A lone tryptophan, next to a phenylalanine on a helical surface, marks this binding site on an XRE family transcriptional regulator from Bacillota. The binder is an 89-residue minibinder. All structures here are computed models, so every effect on binding is a prediction rather than a measurement.

Target sequence: MKKREWLYEKRIERNLTQEDVAIQSNIKRPYYSQIELGIRRPSVKVAKQIAGVIGFDWKLFFETGCSDLEQDINVL

Starting binder: HNEREDLLEVLRVTRRLLPIVRRIARRMRARAGEDEEDAQVRVRFRLRGFRAEIVMDLDENMVVVIRRRGRIISIPSEEALERLIRLLQ

Here is the predicted structure of the unmutated complex.
């Protein structure tokens, strides 16, 4: 698991605490903390909420999880 | 095959999988308690040198991420997927 430093830096640039983002995203602070630490992946809904609060493209949550660190499952 | 036709094939397979992914998400939602905030369906496949991932949460919000050789295409909705297929046909 790799810390999402890009998320940390975007939050700091906006002078927001983890609690600020969690409250405004309507999620619990421990959940946000785990997302920032790279322990959990947000749902699409949560990704959109966090990105809306901080001000970035929510798709970045799904583009930064490179395949080098992920287990592939072939469906076909 | 060229890259356009290969990508088109990947997009069409993705489109064919969406109803299945949606059905899984709805079944998970029917069983989910209020405490499953991050539950979602993730389906990955590889085809024609592309790697594709379909992500759908229990509210059926979705994204498709398609990768090849460091290039990334993010498709944020079924409507966007249909538009891209139409563009490449």
């Amino acid at each position: 698991m790799k810390k999402r430093e890009w998320l940390y830096e975007k939050r700091i640039e906006r002078n927001l605490t983890q609690e600020d983002v969690a409250i405004q995203s309507n999620i619990k602070r421990p959940y946000y903390s785990q997302i920032e630490l790279g322990i959990r992946r947000p749902s699409v809904k949560v990704a959109k909420q966090i990105a809306g609060v901080i001000g970035f493209d929510w798709k970045l949550f799904f583009e930064t999880g490179c395949s080098d660190l992920e287990q592939d499952i072939n469906v076909l | 095959h060229n890259e356009r036709e290969d990508l088109l094939e990947v997009l069409r397979v993705t489109r064919r999988l969406l109803p299945i992914v949606r059905r899984i998400a709805r079944r998970m939602r029917a069983r989910a308690g209020e405490d499953e905030e991050d539950a979602q369906v993730r389906v990955r496949f590889r085809l024609r040198g592309f790697r594709a991932e379909i992500v759908m949460d229990l509210d059926e919000n979705m994204v498709v991420v398609i990768r090849r050789r460091g290039r990334i295409i993010s498709i944020p909705s079924e409507e966007a997927l249909e538009r891209l297929i139409r563009l490449l046909q």

At the start, the binder's third strand lies against target V44, W58 and F62, while a loop reaches target Y31. Binder D38, E53 and D59 form salt bridges with target R40, R41 and K45, respectively. Each design mutates the current lead, initially the starting binder. Residues belong to the binder unless marked as the target's.

## Design 1

Do D57→W, M62→E and R67→M strengthen the binder's hold on the target? No, predicted binding gets far weaker.

In the current lead, D57 hydrogen-bonds to the backbone of target K45, and R67 to that of target F62 and E63. M62 only grazes target V44 and W58. The mutant cannot be placed reliably, so the loss of those bonds is a plausible but unconfirmed cause.

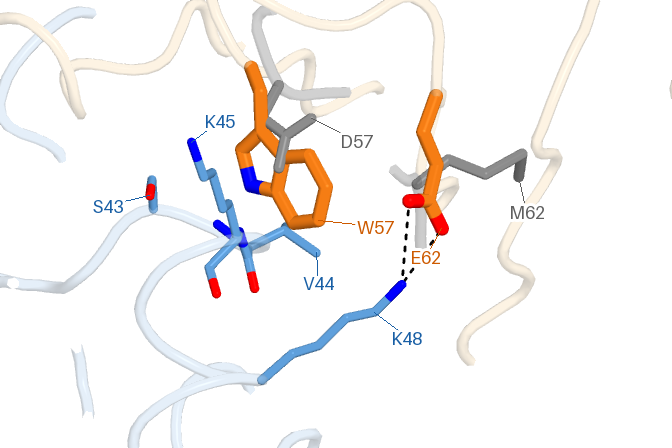
D57→W and M62→E near target V44, K45 and K48, with old side chains gray, new ones orange and target residues blue. The close-ups each come from a single predicted structure, whose polar contacts are dashed; some don't hold up in repeat predictions, and the text doesn't count them.

## Design 2

Are Q40→Y and V65→I deleterious to binding? No, together they are predicted to be about neutral.

The loop tyrosine keeps glutamine's contact with target S43 but lacks its hydrogen bond to the backbone of target P42. Isoleucine, like valine, rests against target F62. Although the pose shifts, the similar packing may explain the similar result. The starting binder remains the current lead.

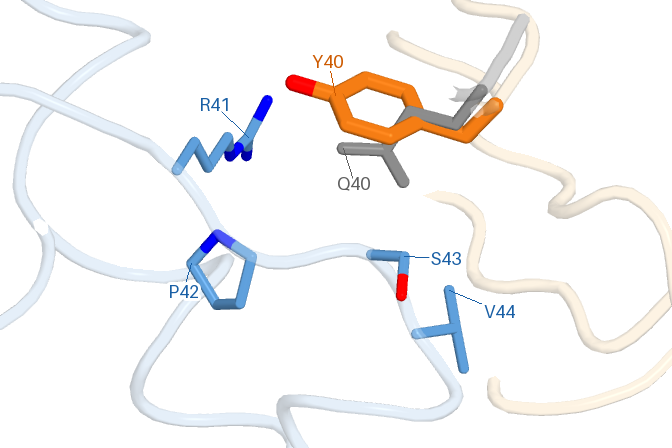
Q40→Y beside target R41, P42 and S43.

## Design 3

Would leaving R42→W, V55→F and D57→T off the panel mean missing a better binder? No, modelled binding declines sharply.

Before mutation, R42 lies against target R41, V55 skims target V44 and F62, and D57 bonds to the backbone of target K45. Afterward, no dependable pose emerges. Two large rings may crowd the strands, or threonine may fail to replace aspartate's bond.

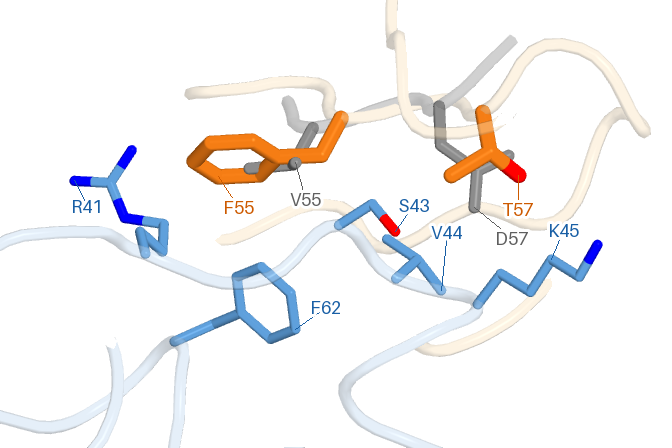
D57→T and V55→F near target V44, K45 and F62.

## Design 4

Should we expect V63→I and I72→V to leave binding intact, or change it? The prediction is a large change for the better, and this becomes the current lead.

On the third strand, I63 keeps valine's contacts with target W58 and F62 and also reaches target K59. Its extra carbon plausibly fills this largely nonpolar patch more snugly. V72 still meets target E63. The pose shifts too: E37 gains hydrogen bonds to target K28 and Y31, while Q40 loses its bond to target P42 and S74 leaves target K59. Neither mutation can take sole credit.

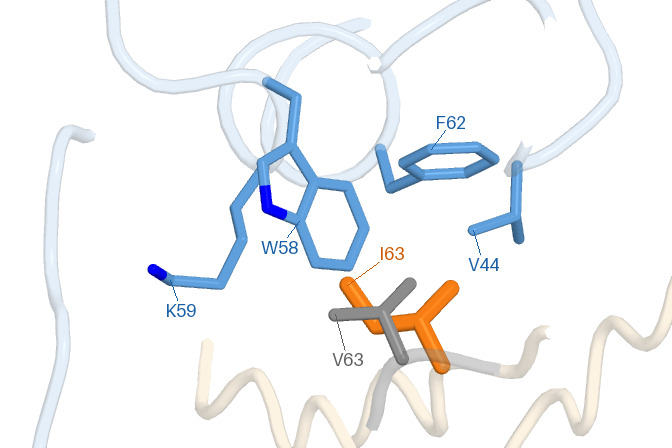
V63→I among target V44, W58, K59 and F62.

## Design 5

What would you expect N2→S, G33→P and E37→Y to do to binding strength, if anything? They are predicted to strengthen it, and all three carry forward into the current lead.

E37 lies against target K28 and Y31. Y37 instead packs with target I27, Y31 and V46, keeps a hydrogen bond to the backbone of target K28, and bonds through its own backbone to target S43. Neighboring D38 gains a hydrogen bond to target Y31. A ring with a polar tip seems well suited to this mixed surface. Positions 2 and 33 make no lasting contact, but could contribute indirectly, for instance if proline stiffens the loop.

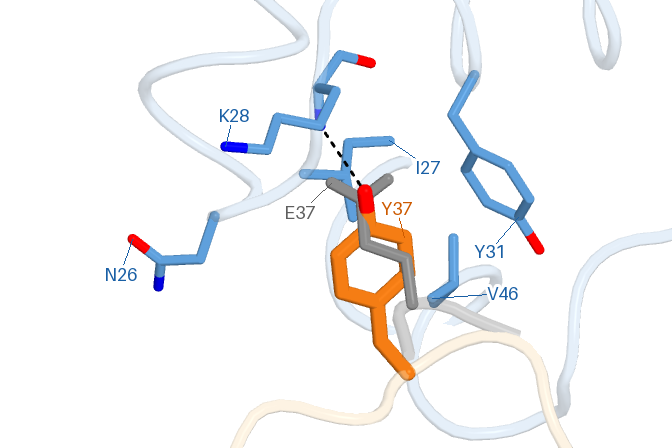
E37→Y beside target I27, K28, Y31 and V46.

## Design 6

R46→M with D57→F: good idea or bad idea for binding? Bad idea; predicted binding drops steeply.

No trustworthy pose is found. Since R46 has no steady contact to lose, suspicion falls on position 57, where phenylalanine's side chain cannot accept a hydrogen bond from the backbone of target K45.

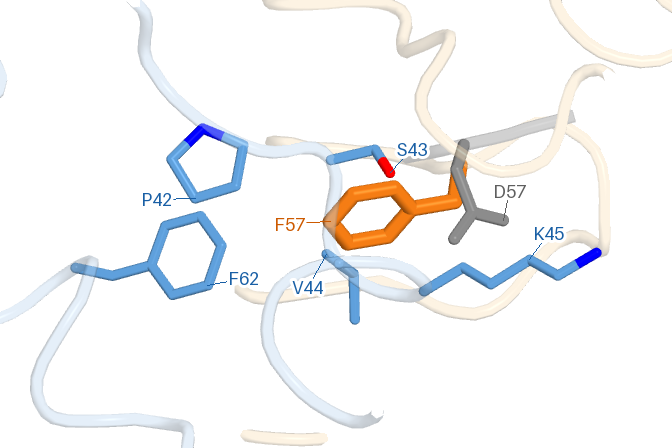
D57→F, laid onto the earlier design's pose, near target S43, V44 and K45.

## Design 7

Do P33→G, Y37→T and L58→I tighten the binder's grip? No, computed binding gets weaker.

The pose shifts, and T37 keeps none of tyrosine's contacts, probably being too short to span target I27, Y31 and V46. Loop positions 33 and 58 have no steady contact before or after, though they may affect the loops' shape.

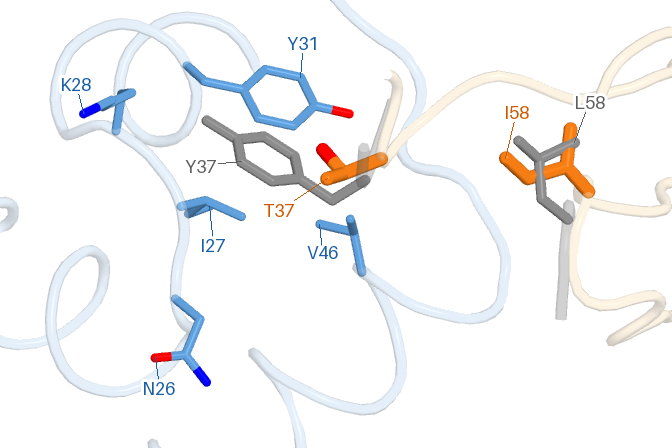
Y37→T and L58→I, shown with target I27, K28, Y31 and V46.

## Design 8

Are Y37→R, R44→E and V72→L deleterious? Yes, they are predicted to be strongly so.

R37 abandons tyrosine's patch around target Y31, perhaps disfavored by nearby target K28. E44 removes a like-charge pairing with target R41 but forms no salt bridge, and L72 still touches target E63. In the shifted pose, Q40 and R42 also lose their bonds to the target backbone, so the damage appears to extend beyond position 37.

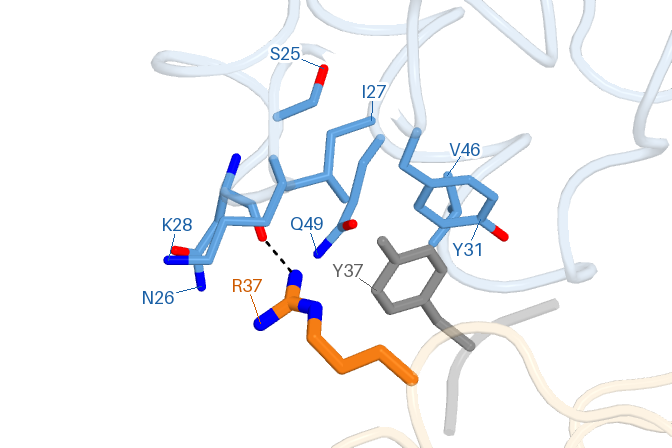
Y37→R near target I27, K28, Y31 and V46.

## Design 9

Would skipping R44→W and N61→L mean missing a better binder? No, predicted binding declines greatly.

W44 trades arginine's proximity to target R41 for packing with target D72 and N74. L61 keeps asparagine's contact with target V44 and adds target K45. Elsewhere, L17, V43 and F45 meet the target's last two residues. These added contacts do not explain the decline.

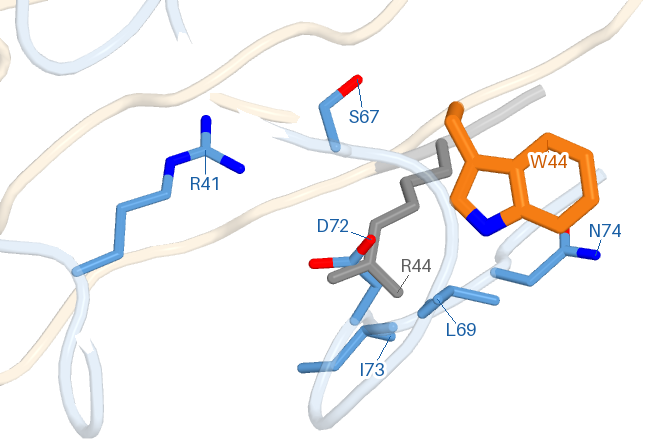
R44→W with target R41, D72 and N74.

## Design 10

Should D57→S, N61→H and P76→I leave binding intact, or change it? They are expected to change it, much for the worse.

The original residues secure different spots: D57 the backbone of target K45, N61 target V44, and P76 target W58 and K59. Serine may be too short to preserve the first contact, and bulkier residues may disturb the others, but the mutant's placement is too uncertain to tell.

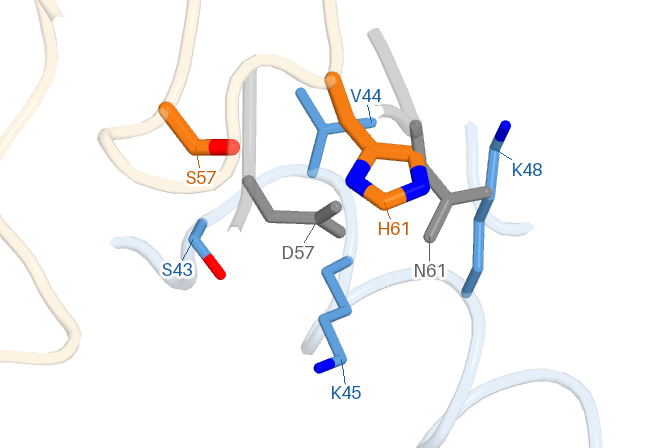
N61→H and D57→S near target V44, K45 and K48.

## Design 11

What, if anything, should Y37→F, D38→G and Q40→H do to binding strength? They are predicted to weaken it greatly.

F37 still lies against target I27 and Y31 but loses target V46 and tyrosine's hydrogen bonds. Glycine gives up D38's salt bridge to target R40 and hydrogen bond to target Y31. H40 stays against target S43 without glutamine's bond to the backbone of target R41. Together, these losses suggest that the loop needs polar contacts as well as packing.

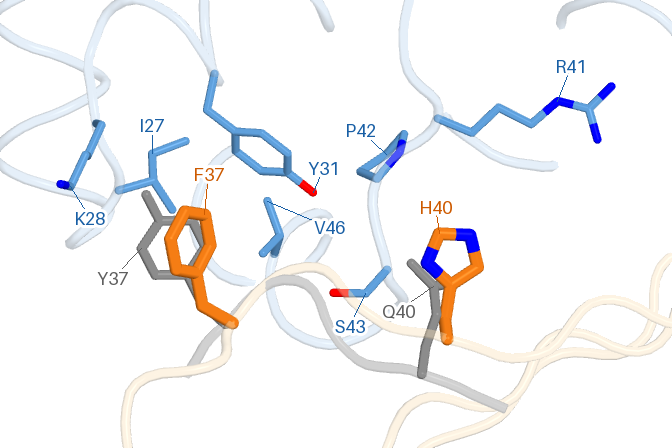
Y37→F and Q40→H with target I27, Y31, R41 and S43.

## Design 12

R42→Y with R67→N: a good or a bad idea for binding? A bad one; modelled affinity falls a long way.

Both arginines hydrogen-bond to the target backbone, R42 at target P42 and R67 at target F62 and E63. The mutant has no reliable bound arrangement. Asparagine probably lacks the necessary reach, and tyrosine is a more rigid donor than arginine.

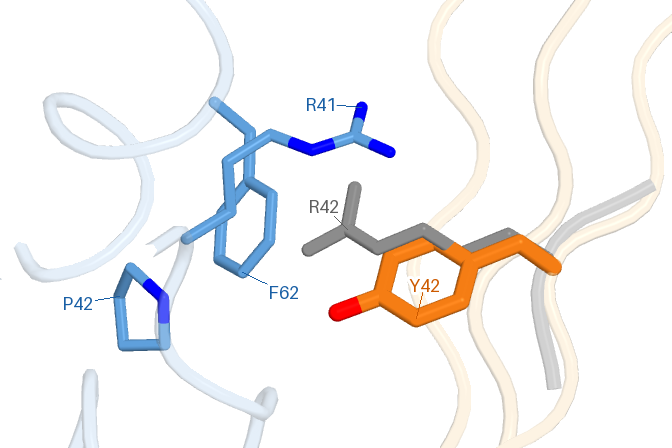
R42→Y, laid onto the earlier design's pose, near target R41, P42 and F62.

## Design 13

Do R42→P and E53→T strengthen the hold on the target? No, predicted binding is far weaker.

Both positions leave target R41, ending E53's salt bridge, and R42's bond to target P42 also disappears. The proline now meets target Q71 and the threonine target L69, while the loop's hydrogen bonds rearrange. Proline, which has no backbone NH, may also distort the first strand.

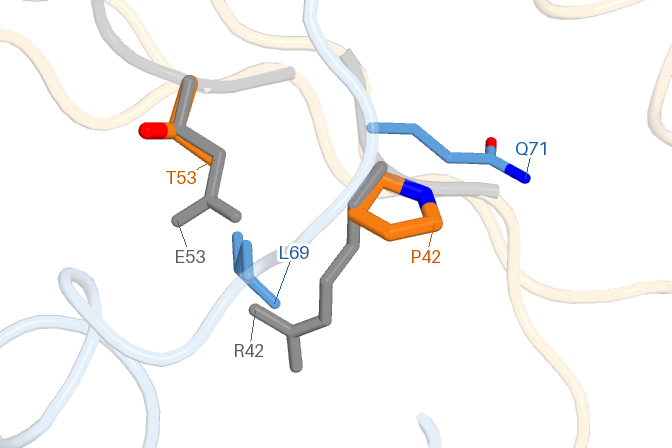
R42→P and E53→T near target L69 and Q71, with the old binder laid onto the new pose.

## Design 14

Are R46→Y and E53→Q deleterious to binding? Yes, the computed effect is deleterious.

Glutamine has glutamate's size without its charge, and the salt bridge to target R41 dwindles to a glancing contact. Y46 only brushes target V75 and L76, and S74 regains target K59. The missing charge pair is the likeliest cause, although it is not tested alone.

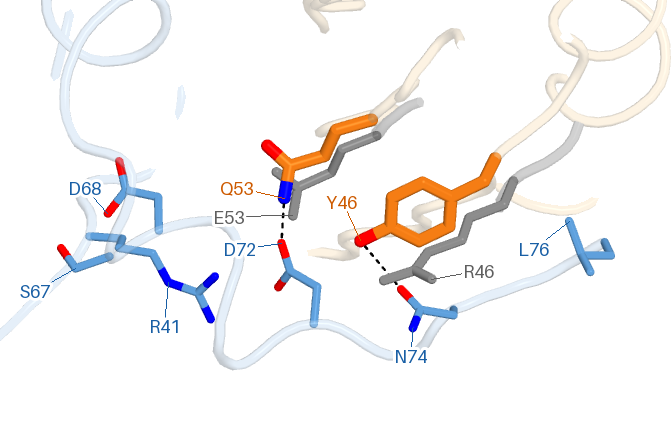
R46→Y and E53→Q with target R41, D72 and L76.

## Design 15

Would omitting Y37→E and E60→G mean overlooking a better binder? No, binding is predicted to decline.

Glutamate at 37 retains the bond to the backbone of target K28 and touches target Y31, but misses target I27 and V46. D38, Q40 and R42 lose or exchange hydrogen bonds. Position 60 has no steady contact either way, so the result supports tyrosine at 37, though glycine could also loosen the third strand.

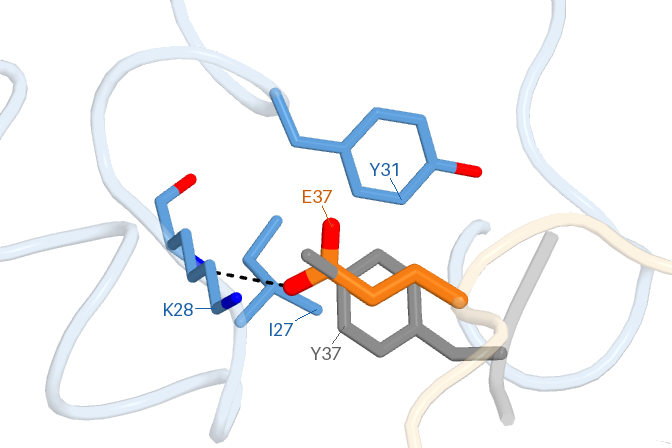
Y37→E near target I27, K28 and Y31, with the old binder laid onto the new pose.

## Design 16

Should we expect I63→E and R67→T to preserve binding, or change it? The predicted change is large, and for the worse.

No convincing pose results. Glutamate would presumably bury a charge where isoleucine covers target W58 and F62, and threonine seems too short to reproduce arginine's bonds to the backbone of target F62 and E63.

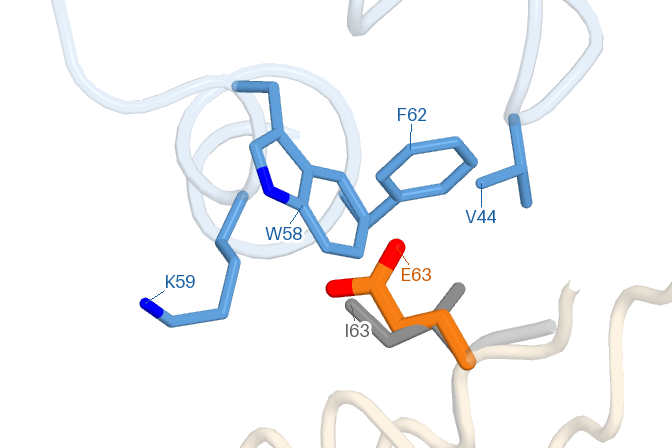
I63→E, laid onto the earlier design's pose, among target W58, K59 and F62.

## What the target wants

The best overall is design 5, which carries N2→S, G33→P, E37→Y, V63→I and I72→V. Its interface is modelled with confidence, and it is predicted to bind far better than the start.

Final binder: HSEREDLLEVLRVTRRLLPIVRRIARRMRARAPEDEYDAQVRVRFRLRGFRAEIVMDLDENMIVVIRRRGRVISIPSEEALERLIRLLQ

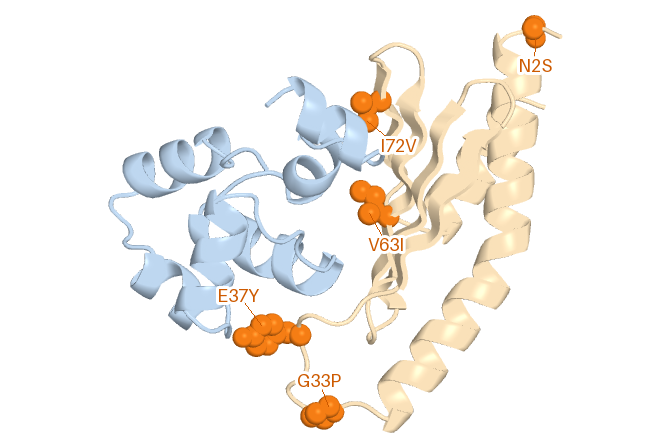
The whole final complex, with the target pale blue, the binder pale orange and side chains that differ from the start as orange spheres.

Because mutations come in groups, preferences at single positions are inferences. The predictions favor branched nonpolar residues over target W58 and F62: isoleucine at 63, and valine or isoleucine at 65. At 37 they favor tyrosine, which both packs and hydrogen-bonds around target I27, K28 and Y31.

Around these patches, they favor acidic D38, E53 and D59 facing target R40, R41 and K45, with R42, D57 and R67 bonding to the target backbone. Every design that replaces D57 or R67 loses a reliable pose. The predictions argue against putting a charge at 63, a small or charged residue at 37, or nonpolar bulk in place of these polar anchors.